Fitting a nanobody to an acidic esterase surface

A protein surface rich in carboxylates is awkward to cover, because each buried charge gives up water and needs a polar partner in return. This site, on the SGNH hydrolase-type esterase domain-containing protein from Okeania sp. SIO2C9, mixed such acidic groups with a tyrosine, an arginine and several aliphatic side chains.

Target sequence: MIYTEFQYFLRIKRQLFLSVNLNIKEIVSQSRQLGAVVILTTIFPMSEVPFKRKFFWSPDIVATAIQEVNDFIYSLENEDVIIFDTGDILVNQQGKVRGEYSIDFIHLNRAGYKVLNEKLMPVLKRL

Starting nanobody (VHH): QVQLQESGGGLVQAGGSLRLSCAASGNPDEIGRMGWYRQAPGKEREFVAAINRGGNTYYADSVKGRFTISRDNAKNTVYLQMNSLKPEDTAVYYCASGNRRYWGQGTQVTVSS

Folding the sequences together gives this model.
């Protein structure tokens, strides 16, 4: 969840994308050296962005950033690195986080986190 | 339980195209997101592309712009359209579902120069 808030508040440059991806790769590498099975969560997308926020905020840049980091997260998948795709759980048919899971366009409410935890439990039990 | 059956592999010239299919059967609650992975001789299996239940797609850098994953939910079938094929795309391509719990048998793709 930390990565999602960080991504939504930044205007993303190519160098920032590279830094995030390298940090994710390093954390995964260190965890694997300890013998851990790693579960990576995807960064969930935004919900519906209010019109006034679109004027001051570049949703397309943030959506592109989320896509690029999620592509990288998926590229790390292997026998010992499991991808937990949060978008598969949270989004409507328009690729936006459902309103019932959202406080605002970038934050999940309690119900959103509850459903993620409920879907994560079977993944953990199969480890 | 989910069973996966790949098809569509073969021999193709560099620059050519192939379309892989993967039909899923069994418990629909366990199918989940589907993806394609590949393994060349002497190399580890690597991620190629994935599509989740919502239709979001993800690609390895090496295939972006050349490969397209799609899903027909009515048939429980995922497709990989592979365009502009290169010799380095030569591998056995595996379909997976259920967070990689279920795997197909693989289909050989060979790209000649």
């Amino acid at each position: 969840m930390i990565y999602t808030e960080f991504q939504y508040f930044l205007r993303i440059k190519r160098q920032l994308f590279l830094s995030v991806n390298l940090n994710i790769k390093e954390i995964v590498s260190q965890s694997r050296q300890l013998g851990a099975v790693v579960i990576l969560t995807t960064i969930f997308p935004m919900s519906e962005v209010p019109f006034k926020r679109k004027f001051f905020w570049s949703p397309d840049i943030v959506a592109t950033a989320i896509q690029e980091v999620n592509d990288f997260i998926y590229s790390l998948e292997n026998e010992d690195v499991i991808i937990f795709d949060t978008g598969d759980i949270l989004v409507n048919q328009q690729g936006k986080v459902r309103g019932e899971y959202s406080i605002d366009f970038i934050h999940l409410n309690r119900a959103g986190y509850k459903v993620l935890n409920e879907k994560l439990m079977p993944v953990l039990k199969r480890l | 339980q989910v069973q996966l059956q790949e098809s569509g592999g073969g021999l193709v010239q560099a620059g050519g195209s192939l379309r892989l299919s993967c039909a899923a059967s069994g418990n629909p609650d366990e199918i989940g997101r589907m993806g394609w992975y590949r393994q060349a001789p002497g190399k580890e299996r690597e991620f190629v592309a994935a599509i989740n239940r919502g239709g979001n797609t993800y690609y390895a850098d090496s295939v972006k712009g050349r490969f397209t994953i799609s899903r027909d939910n009515a048939k429980n079938t995922v497709y990989l359209q592979m365009n502009s094929l290169k010799p380095e795309d030569t591998a056995v391509y595996y379909c997976a579902s259920g967070n990689r719990r279920y795997w197909g048998q693989g289909t050989q793709v060979t790209v000649s120069s």

Nothing was measured; all structures and effects on binding were computed. Numbering runs sequentially along each chain, not by an antibody scheme, and residues belong to the binder unless identified as the target's. Each candidate was made from, and compared with, the best design so far, called the working design. Only improvements were carried forward.

Candidate 1 combined A50T, G98S, N99W and R100D: a far worse binder, by prediction. It could not be placed reliably on the target, so no new contacts explained the loss. R100 in CDR3 had lain against target E77 and N78, where an aspartate might be repelled, but no single substitution could be blamed.

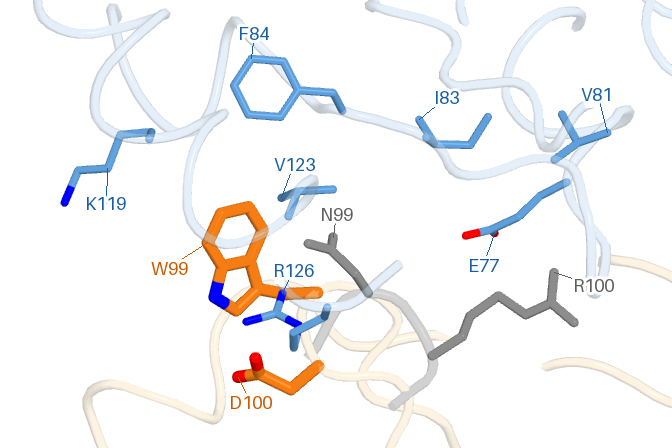
N99W and R100D are laid onto the earlier pose near target E77, I83 and R126, with old side chains gray, new ones orange and target residues blue. Here and below, any dashes link polar atoms that lie close in one sampled model; some don't hold up in repeat predictions, and the text doesn't count them.

In candidate 2, R33Y, Y58K, G98Q and R101W weakened predicted binding. R33 in CDR1 had formed a salt bridge with target E77, whereas tyrosine only packed against target Y74, I83 and D85. Framework residues Y37 and F47 also let go of target E77 and Y74, respectively. New contacts, including W101 against target V123 and R126, apparently did not compensate.

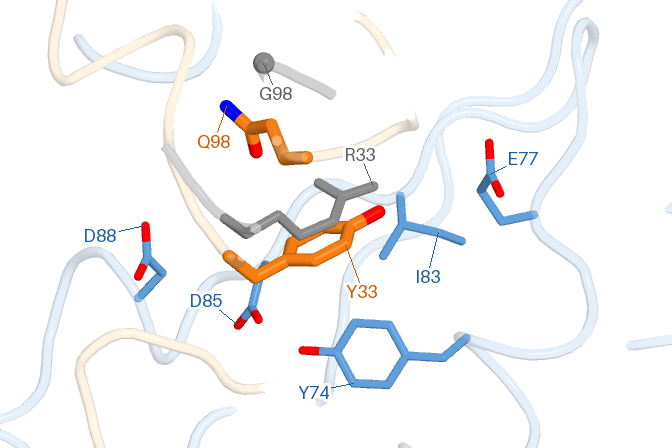
R33Y and G98Q are shown with target Y74, E77, I83 and D85.

Against the working design, candidate 3, N99Y, roughly tied on predicted affinity. The CDR3 asparagine had only grazed the surface, while tyrosine lay against target F84 and V123 and hydrogen-bonded to target D88. Y59 lost its backbone hydrogen bond to target D71, so gains and losses may have cancelled.

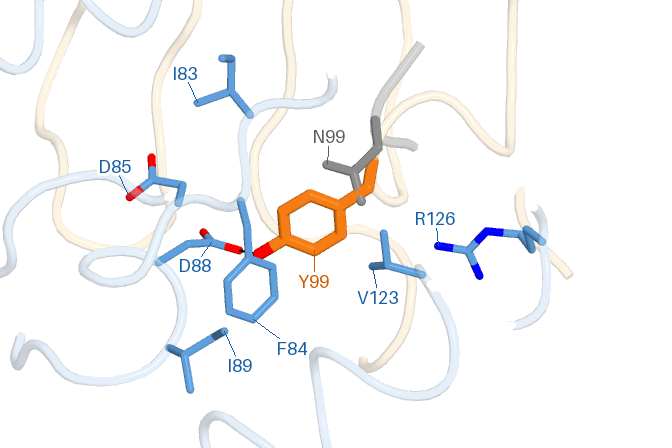
N99Y is shown with target F84, D88 and V123.

In candidate 4, N52Y within CDR2 strongly disfavored modelled binding. The asparagine had hydrogen-bonded to target D85 while fitting against target D85 and D88. The variant had no dependable pose, but a plausible reading was that the ring could not reproduce this compact polar fit.

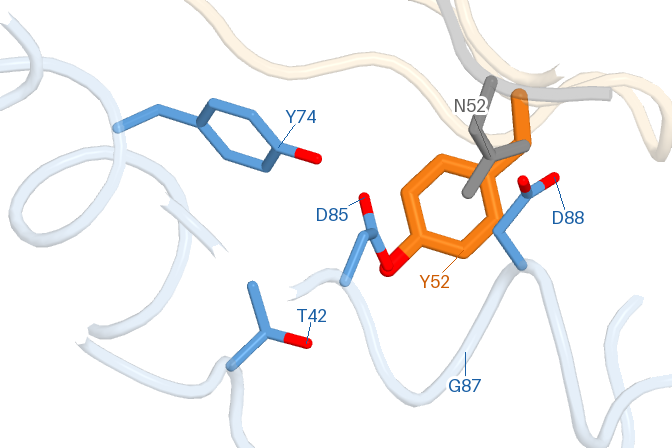
N52Y is shown with target Y74, D85 and D88.

With R33H, N52H, R53N and Y58H present, candidate 5 was expected to hold the target more loosely. H33 and H52 hydrogen-bonded to target D88, and H58 to target Q67 and D71, but the R33 salt bridge to target E77 and the N52 bond to target D85 disappeared. Trading arginines for largely neutral groups may also have reduced attraction to this acidic face.

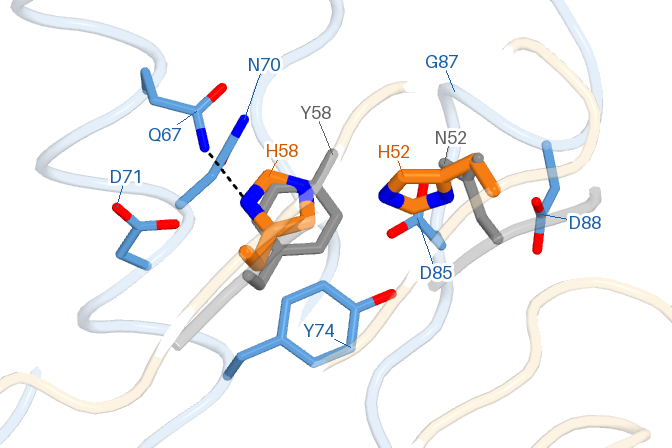
Y58H and N52H are shown with target Q67, D71, D85 and D88.

Candidate 6, R100P, engaged the target more strongly than the working design did in the model, and replaced it. Arginine had contacted target E77 and N78, whereas proline rested against target R126. Its neighbor R101 exchanged an unfavorable approach to target R126 for a salt bridge with target E77, and N99 gained hydrogen bonds to target I83 and R126. Proline restricts the backbone, and probably helped by arranging CDR3 so that opposite charges met.

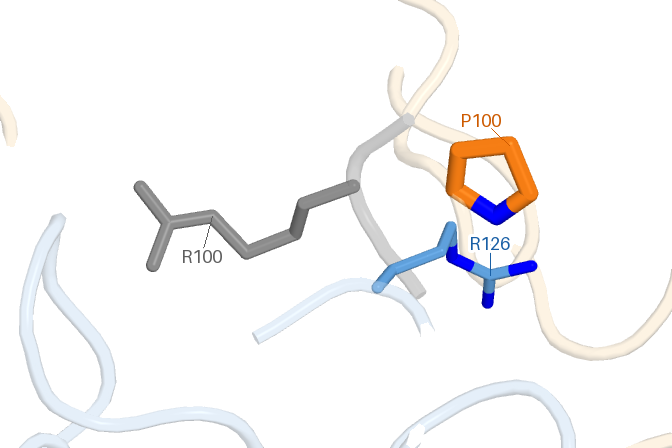
R100P is shown with target R126, the old binder laid onto the new pose.

Candidate 7 carried G54V, T57V, Y58N and N99K: a much poorer binder, as computed. The substitutions removed the Y58 ring from target Q67, N70 and Y74, along with the N99 side chain that had bonded to the backbone of target I83. Either might have mattered, but without a trustworthy pose the cause stayed open.

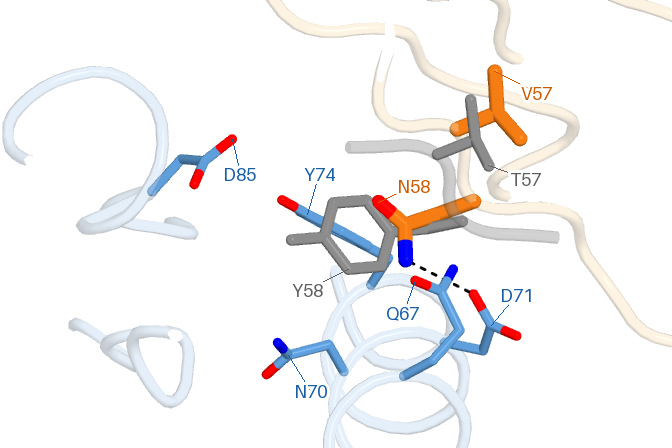
Y58N and T57V are shown with target Q67, N70 and Y74.

In candidate 8, N52D greatly weakened predicted binding. Aspartate lost the hydrogen bond to target D85 and only brushed target D88, while N99 lost its bond to target I83. Since aspartate and asparagine are nearly the same size, the likely cause was replacing a hydrogen-bond donor with a negative charge beside the target's carboxylates.

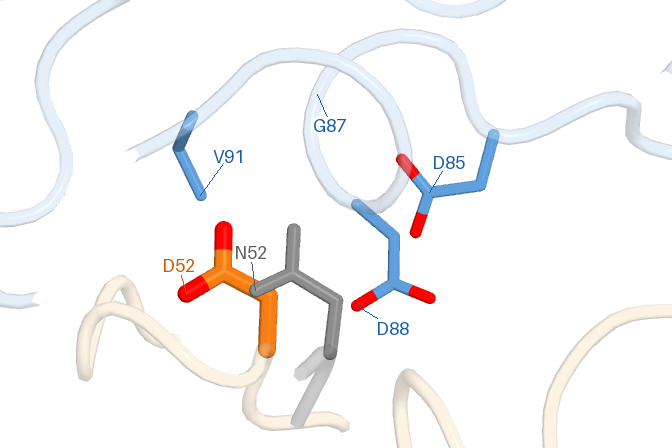
N52D is shown with target D85 and D88.

Against the working design, candidate 9, with N52Y, R53N, N56L and P100W, lost heavily on predicted affinity. No reliable complex emerged. It repeated a substitution already damaging alone beside target D85 and removed the helpful proline beside target R126, so it revealed little about positions 53 and 56.

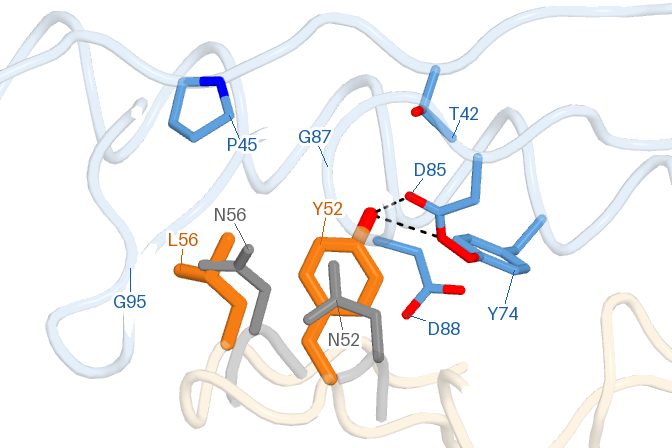
N52Y and N56L are shown with target D85, D88 and G95.

In candidate 10, R33L within CDR1 disfavored modelled binding. Leucine lay against target Y74, D85 and D88 but could not replace arginine's polar links to target E77 and I83. Y37 and N52 lost their hydrogen bonds to target E77 and D85, respectively, and R101 again approached target R126. These wider disturbances may have contributed to the cost.

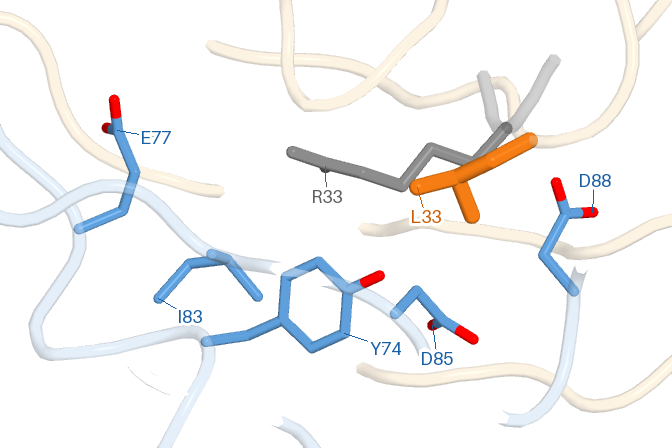
R33L is shown with target Y74, E77, D85 and D88.

With G32R present, candidate 11 had a looser predicted hold. The CDR1 glycine had scarcely reached target D88, and arginine formed a salt bridge with it. However, R33 and N99 lost their bonds to the backbone of target I83, and R101 moved near the like charge of target R126. The new ion pair apparently cost more nearby than it returned.

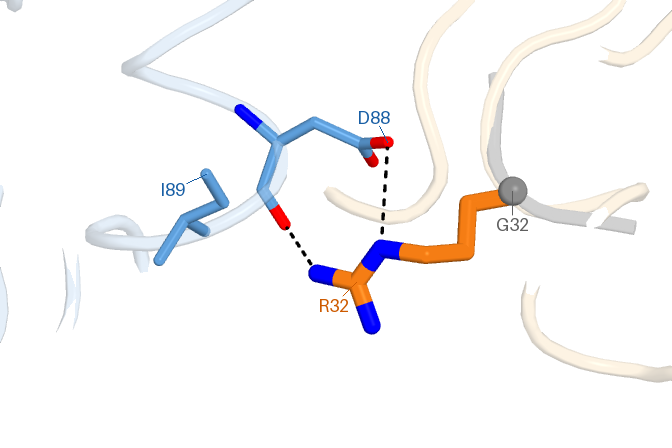
G32R is shown with target D88 and I89.

Candidate 12, with G54L, Y58W, N99S and R101Q, was computed to engage the target far less strongly than the working design. The binder shifted, and although L54 reached target G87, V91 and G95, W58 retained only target Y74. Q101 gave up the salt bridge to target E77, and positions 33 and 99 released target I83. The added hydrophobic bulk seemed a poor exchange for those polar links.

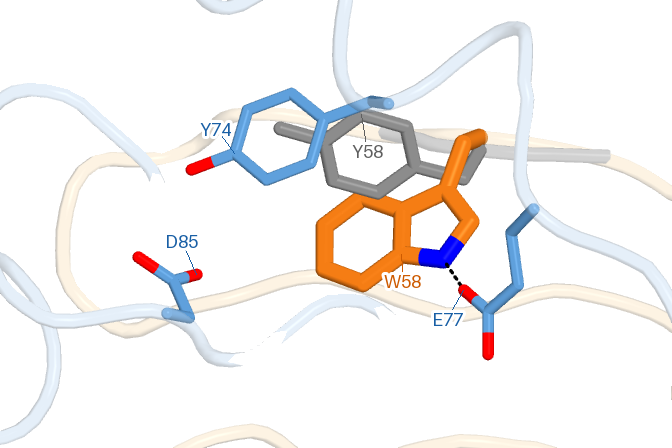
Y58W is shown with target Y74, E77 and D85, the old binder laid onto the new pose.

Candidate 13 brought together A50Q, G54S, N56D and T57V, all in CDR2: a far weaker binder, by prediction. Its placement was too uncertain to interpret. A50 had sat against target Y74, where a longer polar chain might fit badly, and N56D added negative charge facing an acidic site, but both explanations were conjecture.

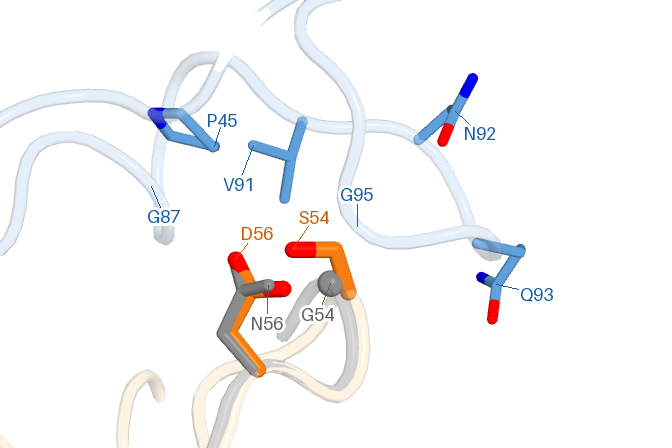
G54S and N56D are laid onto the earlier pose near target G87, V91 and G95.

In candidate 14, R33V left predicted binding about as it was. Valine settled against target D85 and D88. Target E77 lost its polar links to positions 33, 37 and 101 but gained a salt bridge from framework R45, while Y58 hydrogen-bonded to target D85. Arginine at 33 thus seemed replaceable. Unlike leucine, valine preserved the N52 bond to target D85, which might partly explain their different outcomes.

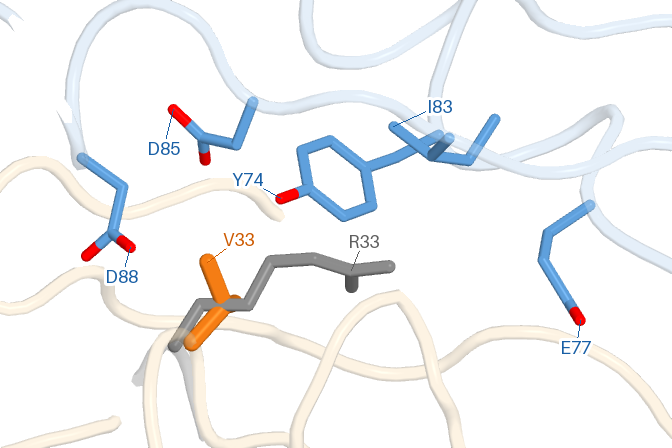
R33V is shown with target E77, D85 and D88.

Against the working design, candidate 15, A50V, won on predicted affinity and was carried forward alongside R100P. Both side chains touched target Y74, but valine may have fitted the ring more snugly. R33 also gained a hydrogen bond to that tyrosine, and G54 and N56 bonded to the backbone of target G95.

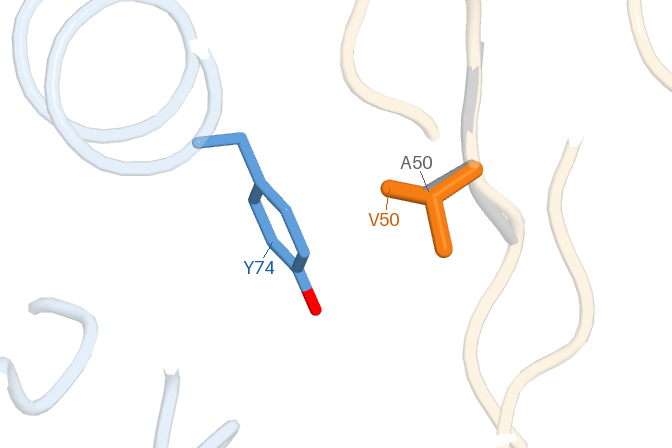
A50V is shown with target Y74.

In candidate 16, G54N within CDR2 strongly disfavored computed binding. Glycine's backbone bond to target G95 gave way to glancing contacts around target V91. R53 came off target D88 and N52 stopped packing against target D85, suggesting that asparagine disturbed the adjoining stretch of the loop.

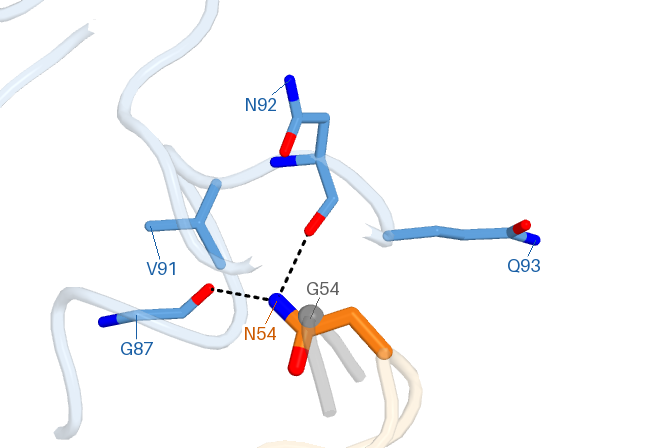
G54N is shown with target G87, V91, N92 and Q93.

With R33P, V50A, G54P and N99G present, candidate 17 had a tighter predicted hold and became the working design, with alanine restored at 50. P33 gave up arginine's polar links and rested on target D85 and D88. P54 exchanged the bond to target G95 for packing against target D88 and V91, while R53 gained a salt bridge to target D88. G99 lost the bond to target I83, but P100 now reached target I82 and V123. Better loop shape may have outweighed the lost hydrogen bonds, though no substitution could be credited alone.

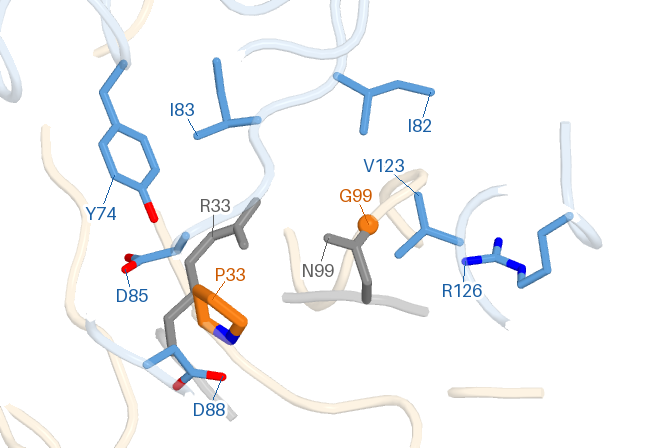
R33P and N99G are shown with target I82, D85, D88 and V123.

Candidate 18, P100R, engaged the target less strongly than the working design did in the model. Arginine returned to target E77 and N78, abandoning target I82, V123 and R126. R101 lost its salt bridge to target E77 and again lay beside target R126. This reversal of candidate 6 supported the idea that proline organized CDR3.

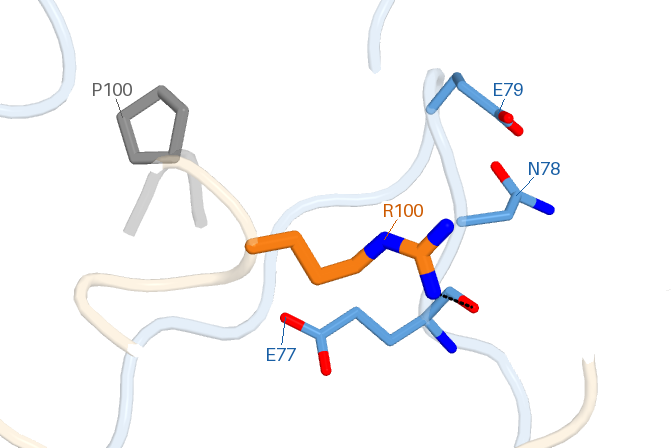
P100R is shown with target E77, N78 and E79, the old binder laid onto the new pose.

Candidate 19 combined A50I, R53T, P54A and G99Y: a worse binder, as modelled. I50 still touched target Y74, but T53 lacked the salt bridge to target D88 and A54 kept only target V91. Y99 spread across target I83, F84, D85 and V123 while P100 left target I82 and V123, so the ring may have gained contacts at its neighbor's expense.

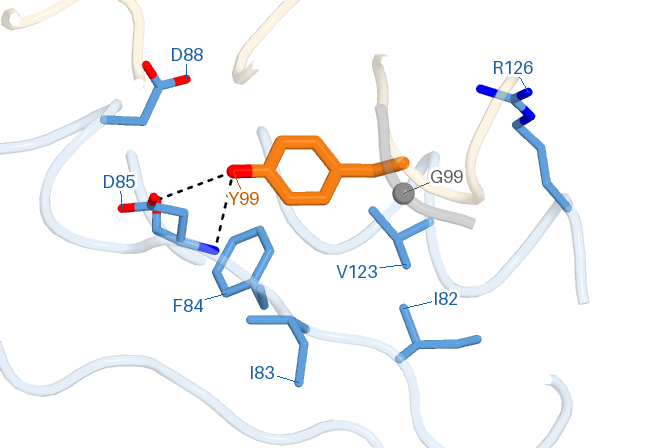
G99Y is shown with target I83, F84, D85 and V123.

The best design overall was candidate 17, which differed from the start by R33P, G54P, N99G and R100P. It was predicted to bind far better than the starting nanobody, with a confidently modelled interface.

Final sequence: QVQLQESGGGLVQAGGSLRLSCAASGNPDEIGPMGWYRQAPGKEREFVAAINRPGNTYYADSVKGRFTISRDNAKNTVYLQMNSLKPEDTAVYYCASGGPRYWGQGTQVTVSS

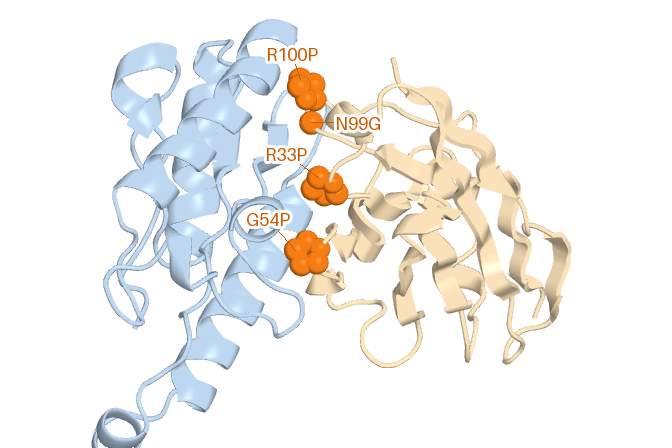
The final complex is shown with the target pale blue, the binder pale orange and the side chains changed from the start as orange spheres.

The predictions favored a binder that surrounded target Y74 with aromatic F47 and Y58 and a small nonpolar residue at 50, where valine beat alanine when tested alone. They favored donors and positive charges at the carboxylates: N52 at target D85, R53 at target D88, Y37 and R101 at target E77, and K64 at target D71, although the framework positions were never varied. Proline at 100, against target I82, V123 and R126, had the clearest support, while P33, P54 and G99 were supported only as a group. The predictions argued against aspartate or tyrosine at 52, asparagine at 54, leucine at 33 and arginine at 32 or 100, and more broadly against new contacts that displaced their neighbors or brought R101 beside target R126.